# Binder variants against an alpha/beta hydrolase fold-3 protein

The target is an alpha/beta hydrolase fold-3 domain-containing protein from Dietzia.

Target sequence: MAVYEHFLADHRGHRFVFGDSAGGALAVYLTETLRERGDGMPTALGLLSPWLDMAMSDPRSEQIDPKDPELDIDGLRQAGRWYAGNDDLSAPEISPVHADYTGFPPMAVFTGTRDILNPDARRVRDAGARCHVHVDFHEYPGMFHNWTMQPIPEGRRARRQLHEFVRQMEDTTVS

Starting minibinder: SEEEDDRNIQKFIEIFAAQVKPGDTLIIFHQAFGNMKVFVVDILDDYSFKINKLVIPMAKYTIKEYFRKAYKFWFS

Backbone model:
């Protein structure tokens, strides 16, 4: 079964797209692709500790690196180069930090402060705001990469916030 | 462990499926254990949903290549 059918003009329900880590980049790229094709947009995105700059170029990420218990900035720079292949790391389809967010649906974004991905999540929040996108931004002091999926109190709280965001979006008109 | 992660993502899906309405779709890009796991969850009625899952090994592909595989799954 093809996911594509869910974004055809005659689909009647709400469509929510969630992505964690590199999945966050895929969620943005899917939305960019749908916008380019003139296809139906997602109702909302949920980005959970998203990886948004494959170059890991923000110097604030270097400052966080000693405190990050899960990720290593040199490791992510190597992975980013490898994942990009021969493509430009600054291309918007490779690094969402460079994307144009015009016309994007509302986005809930979750980032922890002990995560080298945090500065780029803040940059995407700001980029979305400049494009008049509703960005529901949740920054958790002391949290590490992908805590949102963990069975801990802070993870449960984050998932409840995402549930509330989705419930609010359910009350909007299907576009 | 991967087994724990699989239980966590399954529980995530179940909780979210209970919070949305029949006719809705959840699409989840979950990065775990060297894979991109793509879930398409169709909400059928108040008590049931259908999951379609695709697993793409990240180590074998560039981001564009695994997007294309996931895209083919999504945009056939």
């Amino acid at each position: 079964m093809a996911v594509y059918e869910h974004f055809l003009a005659d689909h009647r329900g709400h469509r929510f797209v969630f992505g964690d880590s590199a999945g966050g980049a895929l969620a943005v790229y899917l939305t960019e692709t749908l916008r380019e094709r003139g296809d139906g947009m997602p109702t909302a995105l949920g980005l959970l500790s998203p990886w948004l700059d494959m170059a890991m170029s923000d110097p604030r990420s270097e400052q966080i690196d000693p405190k990050d218990p899960e990720l290593d900035i040199d490791g992510l720079r190597q992975a980013g180069r490898w994942y990009a292949g021969n493509d430009d790391l600054s291309a918007p389809e490779i690094s969402p930090v460079h994307a144009d967010y015009t016309g994007f649906p509302p986005m809930a974004v979750f980032t922890g402060t002990r995560d080298i991905l945090n500065p780029d999540a803040r940059r995407v929040r700001d980029a979305g705001a400049r494009c008049h996108v509703h960005v529901d931004f949740h920054e958790y002091p002391g949290m590490f990469h992908n805590w949102t999926m963990q069975p801990i109190p802070e993870g449960r709280r984050a998932r409840r916030q995402l549930h509330e965001f989705v419930r609010q979006m359910e009350d909007t008109t299907v576009s | 462990s991967e087994e724990e992660d699989d239980r966590n993502i399954q529980k995530f899906i179940e909780i979210f499926a209970a919070q949305v309405k029949p006719g809705d779709t959840l699409i989840i890009f979950h990065q775990a254990f060297g894979n991109m796991k793509v879930f398409v969850v169709d909400i059928l009625d108040d008590y049931s949903f259908k999951i379609n899952k695709l697993v793409i090994p990240m180590a074998k592909y560039t981001i564009k290549e695994y997007f294309r595989k996931a895209y083919k799954f999504w945009f056939s």

All structures and binding effects described here are computed predictions rather than measurements.

## The hydrophobic surfaces around target Phe18 and Leu30

Trial 1 mutates binder Phe16 to Leu and is predicted to boost binding, so it becomes the running best. From helix 1, the phenyl ring touches target Phe18, Leu162, His163 and Val166, whereas leucine keeps only Phe18 in this model. The contacts do not explain the gain, though a smaller hydrophobic side chain may fit more easily.

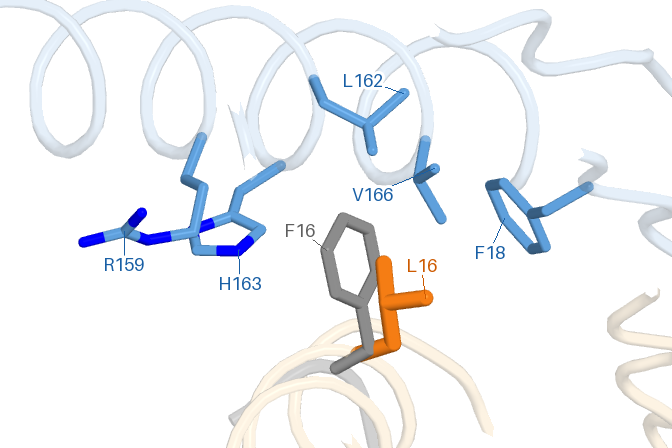
Binder Phe16 (gray) to Leu (orange), with target Phe18, Leu162, His163 and Val166 in blue. Throughout, dashed lines are the polar contacts of just the one model drawn; the text counts only contacts that most of the models share.

Trial 2 changes binder Ile28 to Glu, and predicted binding is weaker. Both side chains lie against target Phe18 from strand 1, but glutamate probably pays a price for shedding water beside a nonpolar ring. Binder Tyr66 also loses contact with target Tyr83. Ile28 stays.

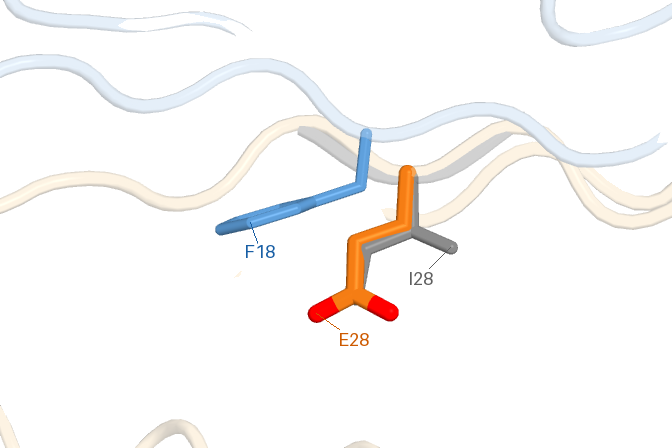
Binder Ile28 to Glu, beside target Phe18.

With binder Trp74 to Ile in trial 3, predicted affinity rises, and the mutation is carried forward. The tryptophan in helix 2 rests on target Leu30, which isoleucine only grazes. Binder Ile27 and Phe75 now reach Leu30, suggesting that removing the bulky indole lets other hydrophobic groups settle there.

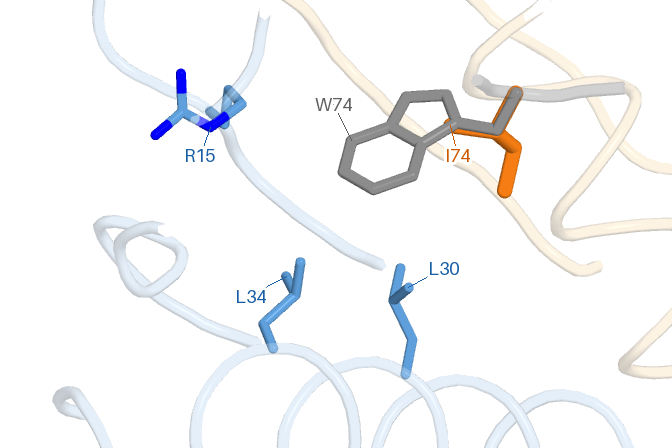
Binder Trp74 to Ile, with target Arg15, Leu30 and Leu34.

Trial 4 combines binder Asp6 to Glu, Ile15 to Glu, Ala18 to Pro and Tyr71 to Phe. Predicted binding is about the same, so none is kept. Phe71 retains the packing against target Leu30, Thr33 and Arg37 but lacks the hydroxyl that hydrogen-bonds to Arg37. Binder Glu15 trades contact with target His163 for a salt bridge to Arg159, while binder positions 6 and 18 make no lasting contact. Gains and losses may cancel.

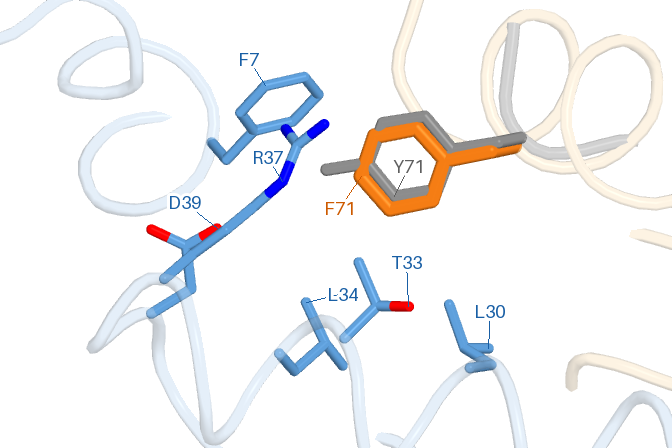
Binder Tyr71 to Phe, with target Leu30, Thr33 and Arg37.

## The paired strand and its flanks

Trial 5 changes binder Gln19 to Ala, Thr25 to Tyr, Phe29 to Asn and Gln31 to Leu. Predicted affinity holds level, and the running best stands. Asn29 gives up the ring's contacts with target Val17, Ala27 and Leu30, and binder Leu31 loses hydrogen bonds to target Ser21 and Ala22. Meanwhile, binder Ala19 adds target Val166 and Arg167, and binder Tyr25 adds target Arg15. The backbone hydrogen bonds pairing the binder and target strands survive, which may explain the tolerance.

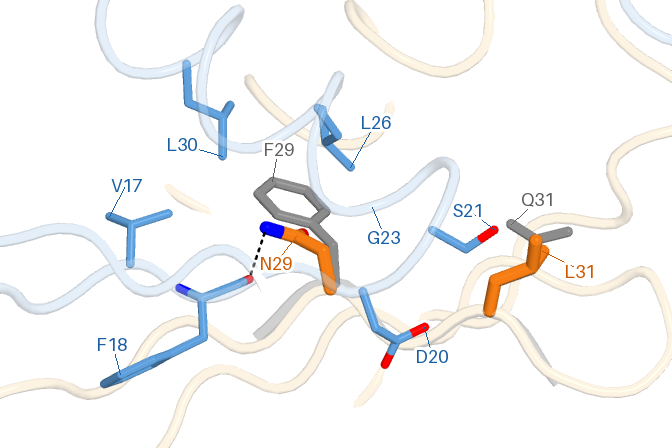
Binder Phe29 to Asn and Gln31 to Leu, with target Val17, Asp20, Ser21 and Leu30.

In trial 6, binder Val20 to Thr, Gly23 to Pro, Phe29 to Tyr and Phe75 to Val are together predicted to diminish binding and are dropped. Thr20 leaves target Phe16, Tyr29 loses target Leu30, and Val75 no longer reaches target Leu8 or Leu30. Proline touches target Arg12 and Gly13 but lacks glycine's backbone hydrogen bond to His11. Thinner hydrophobic packing is a plausible cause, though no single mutation can be blamed.

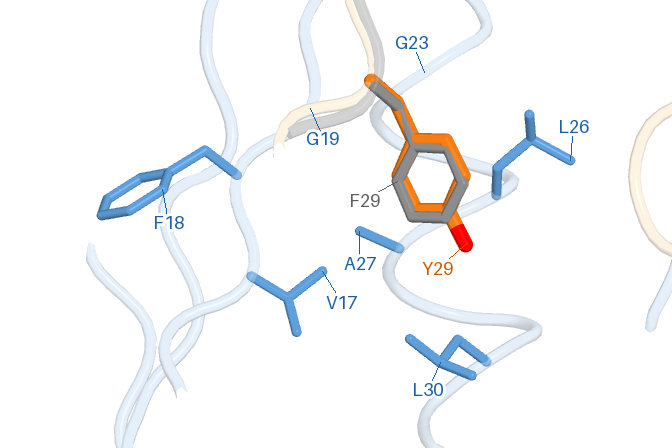
Binder Phe29 to Tyr, with target Val17, Leu26, Ala27 and Leu30.

Trial 7, binder Gly23 to Arg, leaves predicted binding essentially unchanged and is not retained. Glycine hydrogen-bonds through its backbone to target His11, while arginine lies against His11 and bonds to the backbones of target His11 and Gly13. This end of the strand appears to accept a long side chain without benefiting from it.

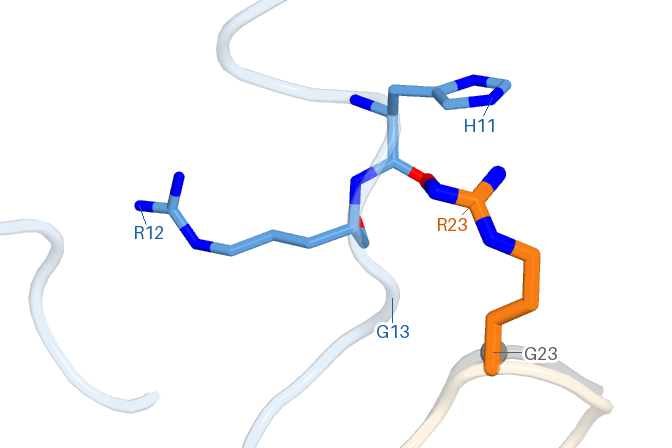
Binder Gly23 to Arg, with target His11, Arg12 and Gly13.

Trial 8 brings together binder Gln19 to Phe, Lys21 to Tyr, Leu26 to Trp and Met36 to Leu. Predicted affinity falls, and the set is discarded. The new aromatic rings reach only what their predecessors did: target His163, Glu170, and the Phe16 and Phe18 pair, respectively. In strand 2, binder Leu36 keeps target Leu26 but loses Ala22 and Gly23. Either unproductive bulk or the loss of methionine's reach could be responsible.

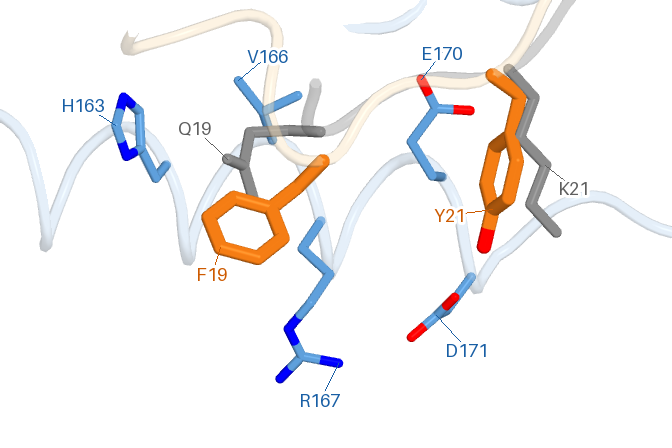
Binder Gln19 to Phe and Lys21 to Tyr, with target His163 and Glu170.

Trial 9 mutates binder Ile15 to Leu, Thr25 to Ile, Ala59 to Lys and Phe75 to Val. Predicted binding is comparable, so the running best is unaltered. Ile25 preserves the strand pairing and adds target His6, Phe7 and His11, perhaps offsetting binder Val75's loss of target Leu30. Binder Leu15 still touches target His163, and the lysine finds no stable partner. Valine at position 75, shared with trial 6, therefore need not weaken predicted binding in every combination.

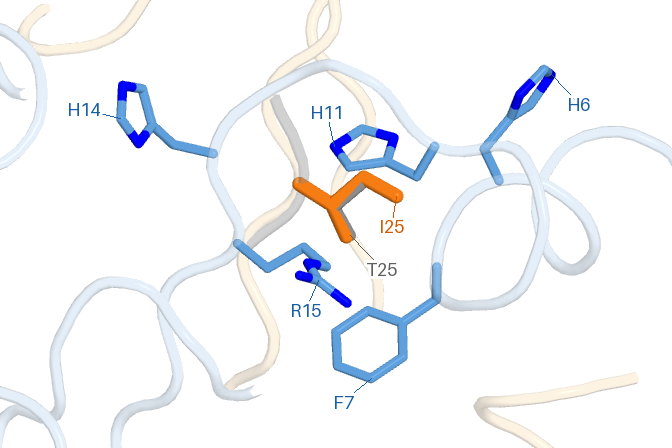
Binder Thr25 to Ile, with target His6, Phe7 and His11.

## The target's C-terminal region and the charged contacts

Trial 10 combines binder Ile15 to Val, Gln19 to Ser, Tyr66 to Arg and Ile74 to Val. Predicted binding is stronger, and this variant becomes the running best. Positions 15 and 19 previously touched only target His163. Val15 now adds target Arg159 and a backbone hydrogen bond to His163, while binder Ser19 adds target Val166 and Arg167. Nearby, binder Lys21 gains salt bridges to target Glu170 and Asp171.

Smaller side chains may let helix 1 approach the target helix more closely, although alanine at position 19 made similar contacts in trial 5 without a net gain. Binder Arg66 keeps the contact with target Tyr83, and binder Val74 has no persistent contact. The credit belongs to the set as a whole.

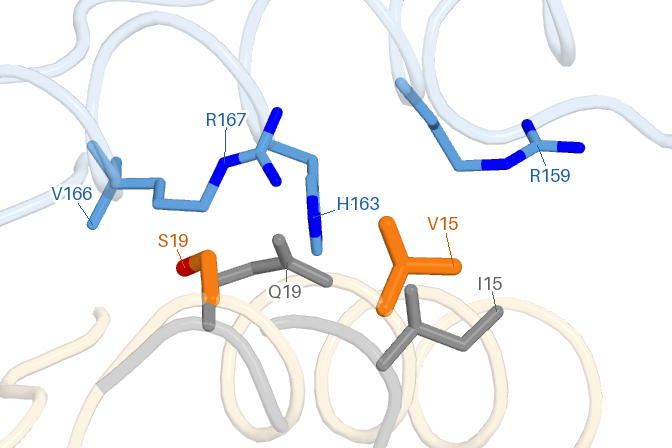
Binder Gln19 to Ser and Ile15 to Val, with target Arg159, His163, Val166 and Arg167.

Binder His30 to Arg, in trial 11, has little effect on predicted affinity and is not adopted. On strand 1, a hydrogen bond to target Asp20 becomes a salt bridge, and arginine also reaches target Met149. The cost of ordering and desolvating a long charged side chain may absorb any benefit.

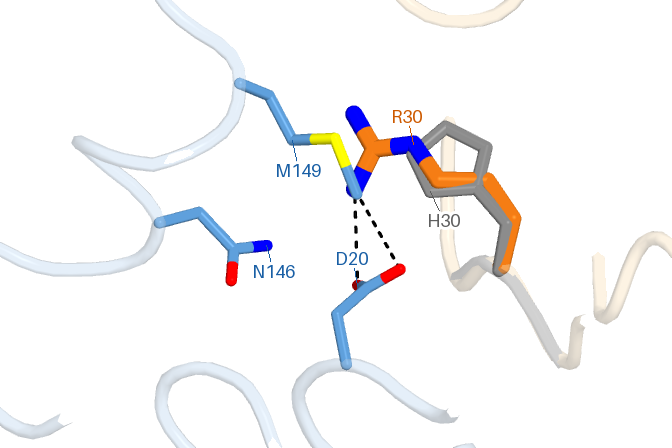
Binder His30 to Arg, with target Asp20, Asn146 and Met149.

Trial 12 changes binder Lys21 to Glu, and predicted binding stays about level, so lysine remains. The loop residue still touches target Glu170, but its salt bridges to target Glu170 and Asp171 give way to neighboring negative charges. The tolerance suggests that these charge pairs contribute little, perhaps because water screens them.

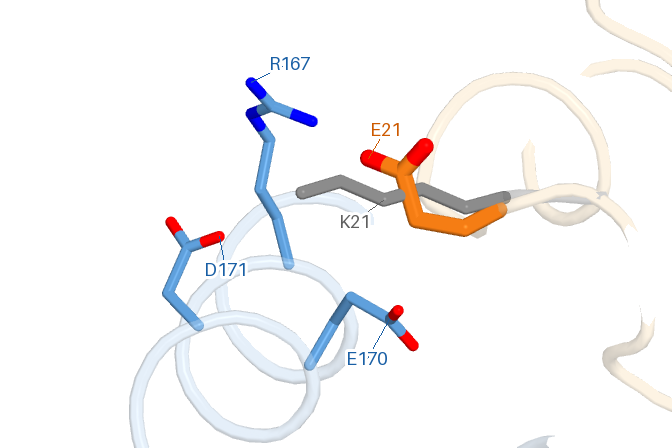
Binder Lys21 to Glu, with target Arg167, Glu170 and Asp171.

Trial 13 makes binder Val20 to Thr alone, with no appreciable change in predicted affinity, and valine stays. Threonine has a similar branched shape and here preserves the contact with target Phe16. This argues against it being the sole cause of the decline in trial 6, although the surrounding sequence now differs.

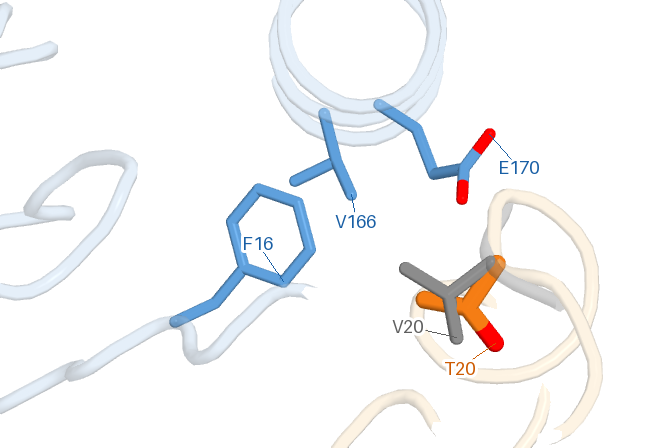
Binder Val20 to Thr, with target Phe16, Val166 and Glu170.

In trial 14, binder Asn8 to Thr is predicted neither to boost nor to diminish binding and is set aside. The asparagine in helix 1 only brushes target Met149, Gln150 and Pro151. Threonine settles against Met149, but binder Ile9 loses that same partner, so the exchange appears even.

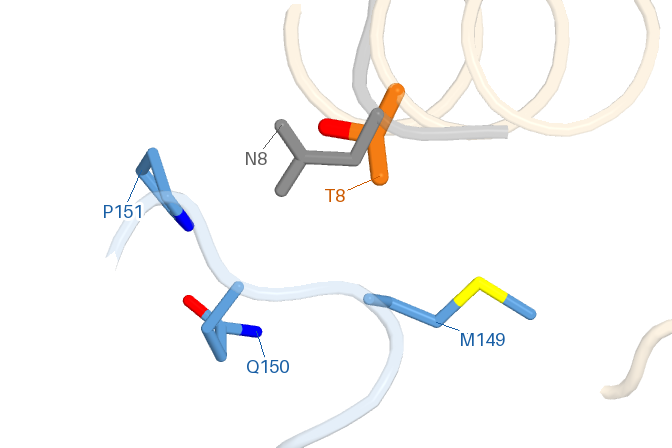
Binder Asn8 to Thr, with target Met149, Gln150 and Pro151.

Trial 15 changes binder Asn8 to Tyr, and predicted binding is again similar, leaving asparagine in place. The ring replaces glancing contacts with packing against target Pro151. Since neither a small nor a large replacement matters, this position seems peripheral.

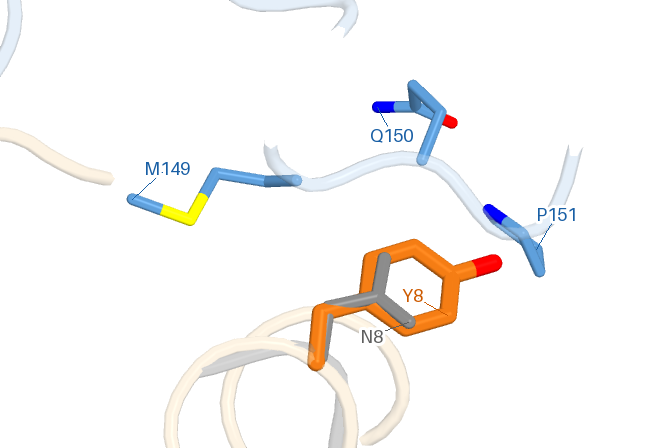
Binder Asn8 to Tyr, with target Met149, Gln150 and Pro151.

With binder Tyr71 to Glu in trial 16, predicted affinity is largely unaffected, and tyrosine is kept. Tyrosine lies against target Leu30 and Arg37 and hydrogen-bonds to the latter, whereas glutamate forms only a salt bridge to Arg37. That bridge, along with binder Ile27 regaining target Leu30, may compensate for the missing ring.

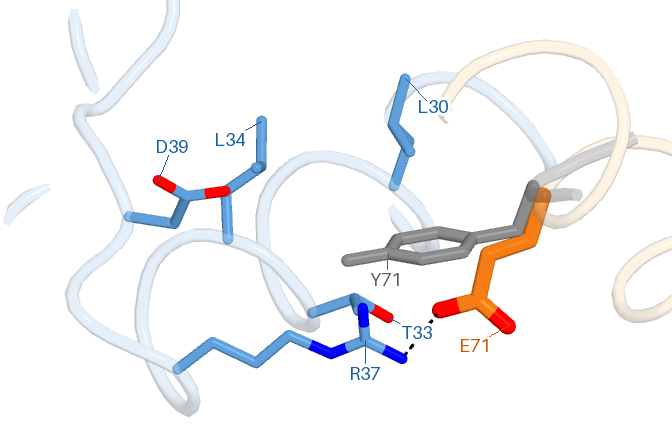
Binder Tyr71 to Glu, with target Leu30, Thr33 and Arg37.

## The whole interface

The best design overall comes from trial 10, and its predicted binding is far stronger than that of the start. It carries Ile15 to Val, Phe16 to Leu, Gln19 to Ser, Tyr66 to Arg and Trp74 to Val.

Final sequence: SEEEDDRNIQKFIEVLAASVKPGDTLIIFHQAFGNMKVFVVDILDDYSFKINKLVIPMAKYTIKERFRKAYKFVFS

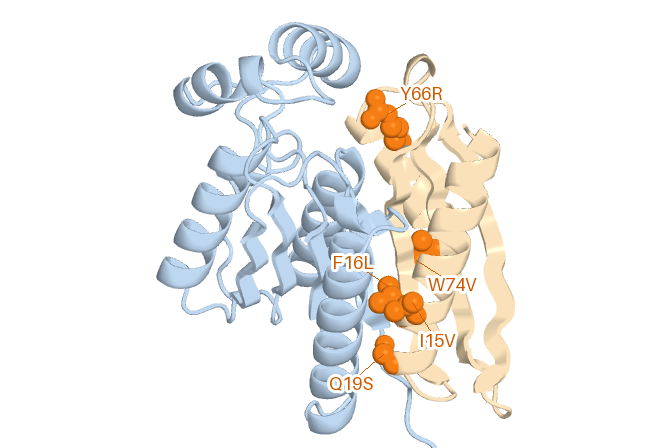
The final complex, with the target pale blue, the binder pale orange and side chains that differ from the start as orange spheres.

The predictions favor a binder whose strand, through positions 25, 27 and 29, pairs its backbone with the target between His14 and Asp20. Hydrophobic side chains flank this pairing: binder Leu16, Leu26 and Ile28 cover target Phe18, and binder Phe29, Met36 and Phe67 cover target Leu26. Binder Phe12 against target Leu48 and Leu162, binder Ile63 against target Tyr83, and binder Lys64 bridging to target Asp87 and Glu93 extend the modelled interface, though no trial varies them.

In the binder's helices, the predictions favor modest size: leucine at 16, isoleucine or valine at 74 and, as part of a combination, valine at 15 and serine at 19. They disfavor a negative charge at 28. Less certainly, they also disfavor added aromatic bulk at 19, 21 and 26 alongside a shorter residue at 36, and combined losses of packing at 20, 29 and 75. Binder positions 8, 21, 30 and 71 tolerate the single replacements tried, and a new salt bridge alone does not raise predicted affinity.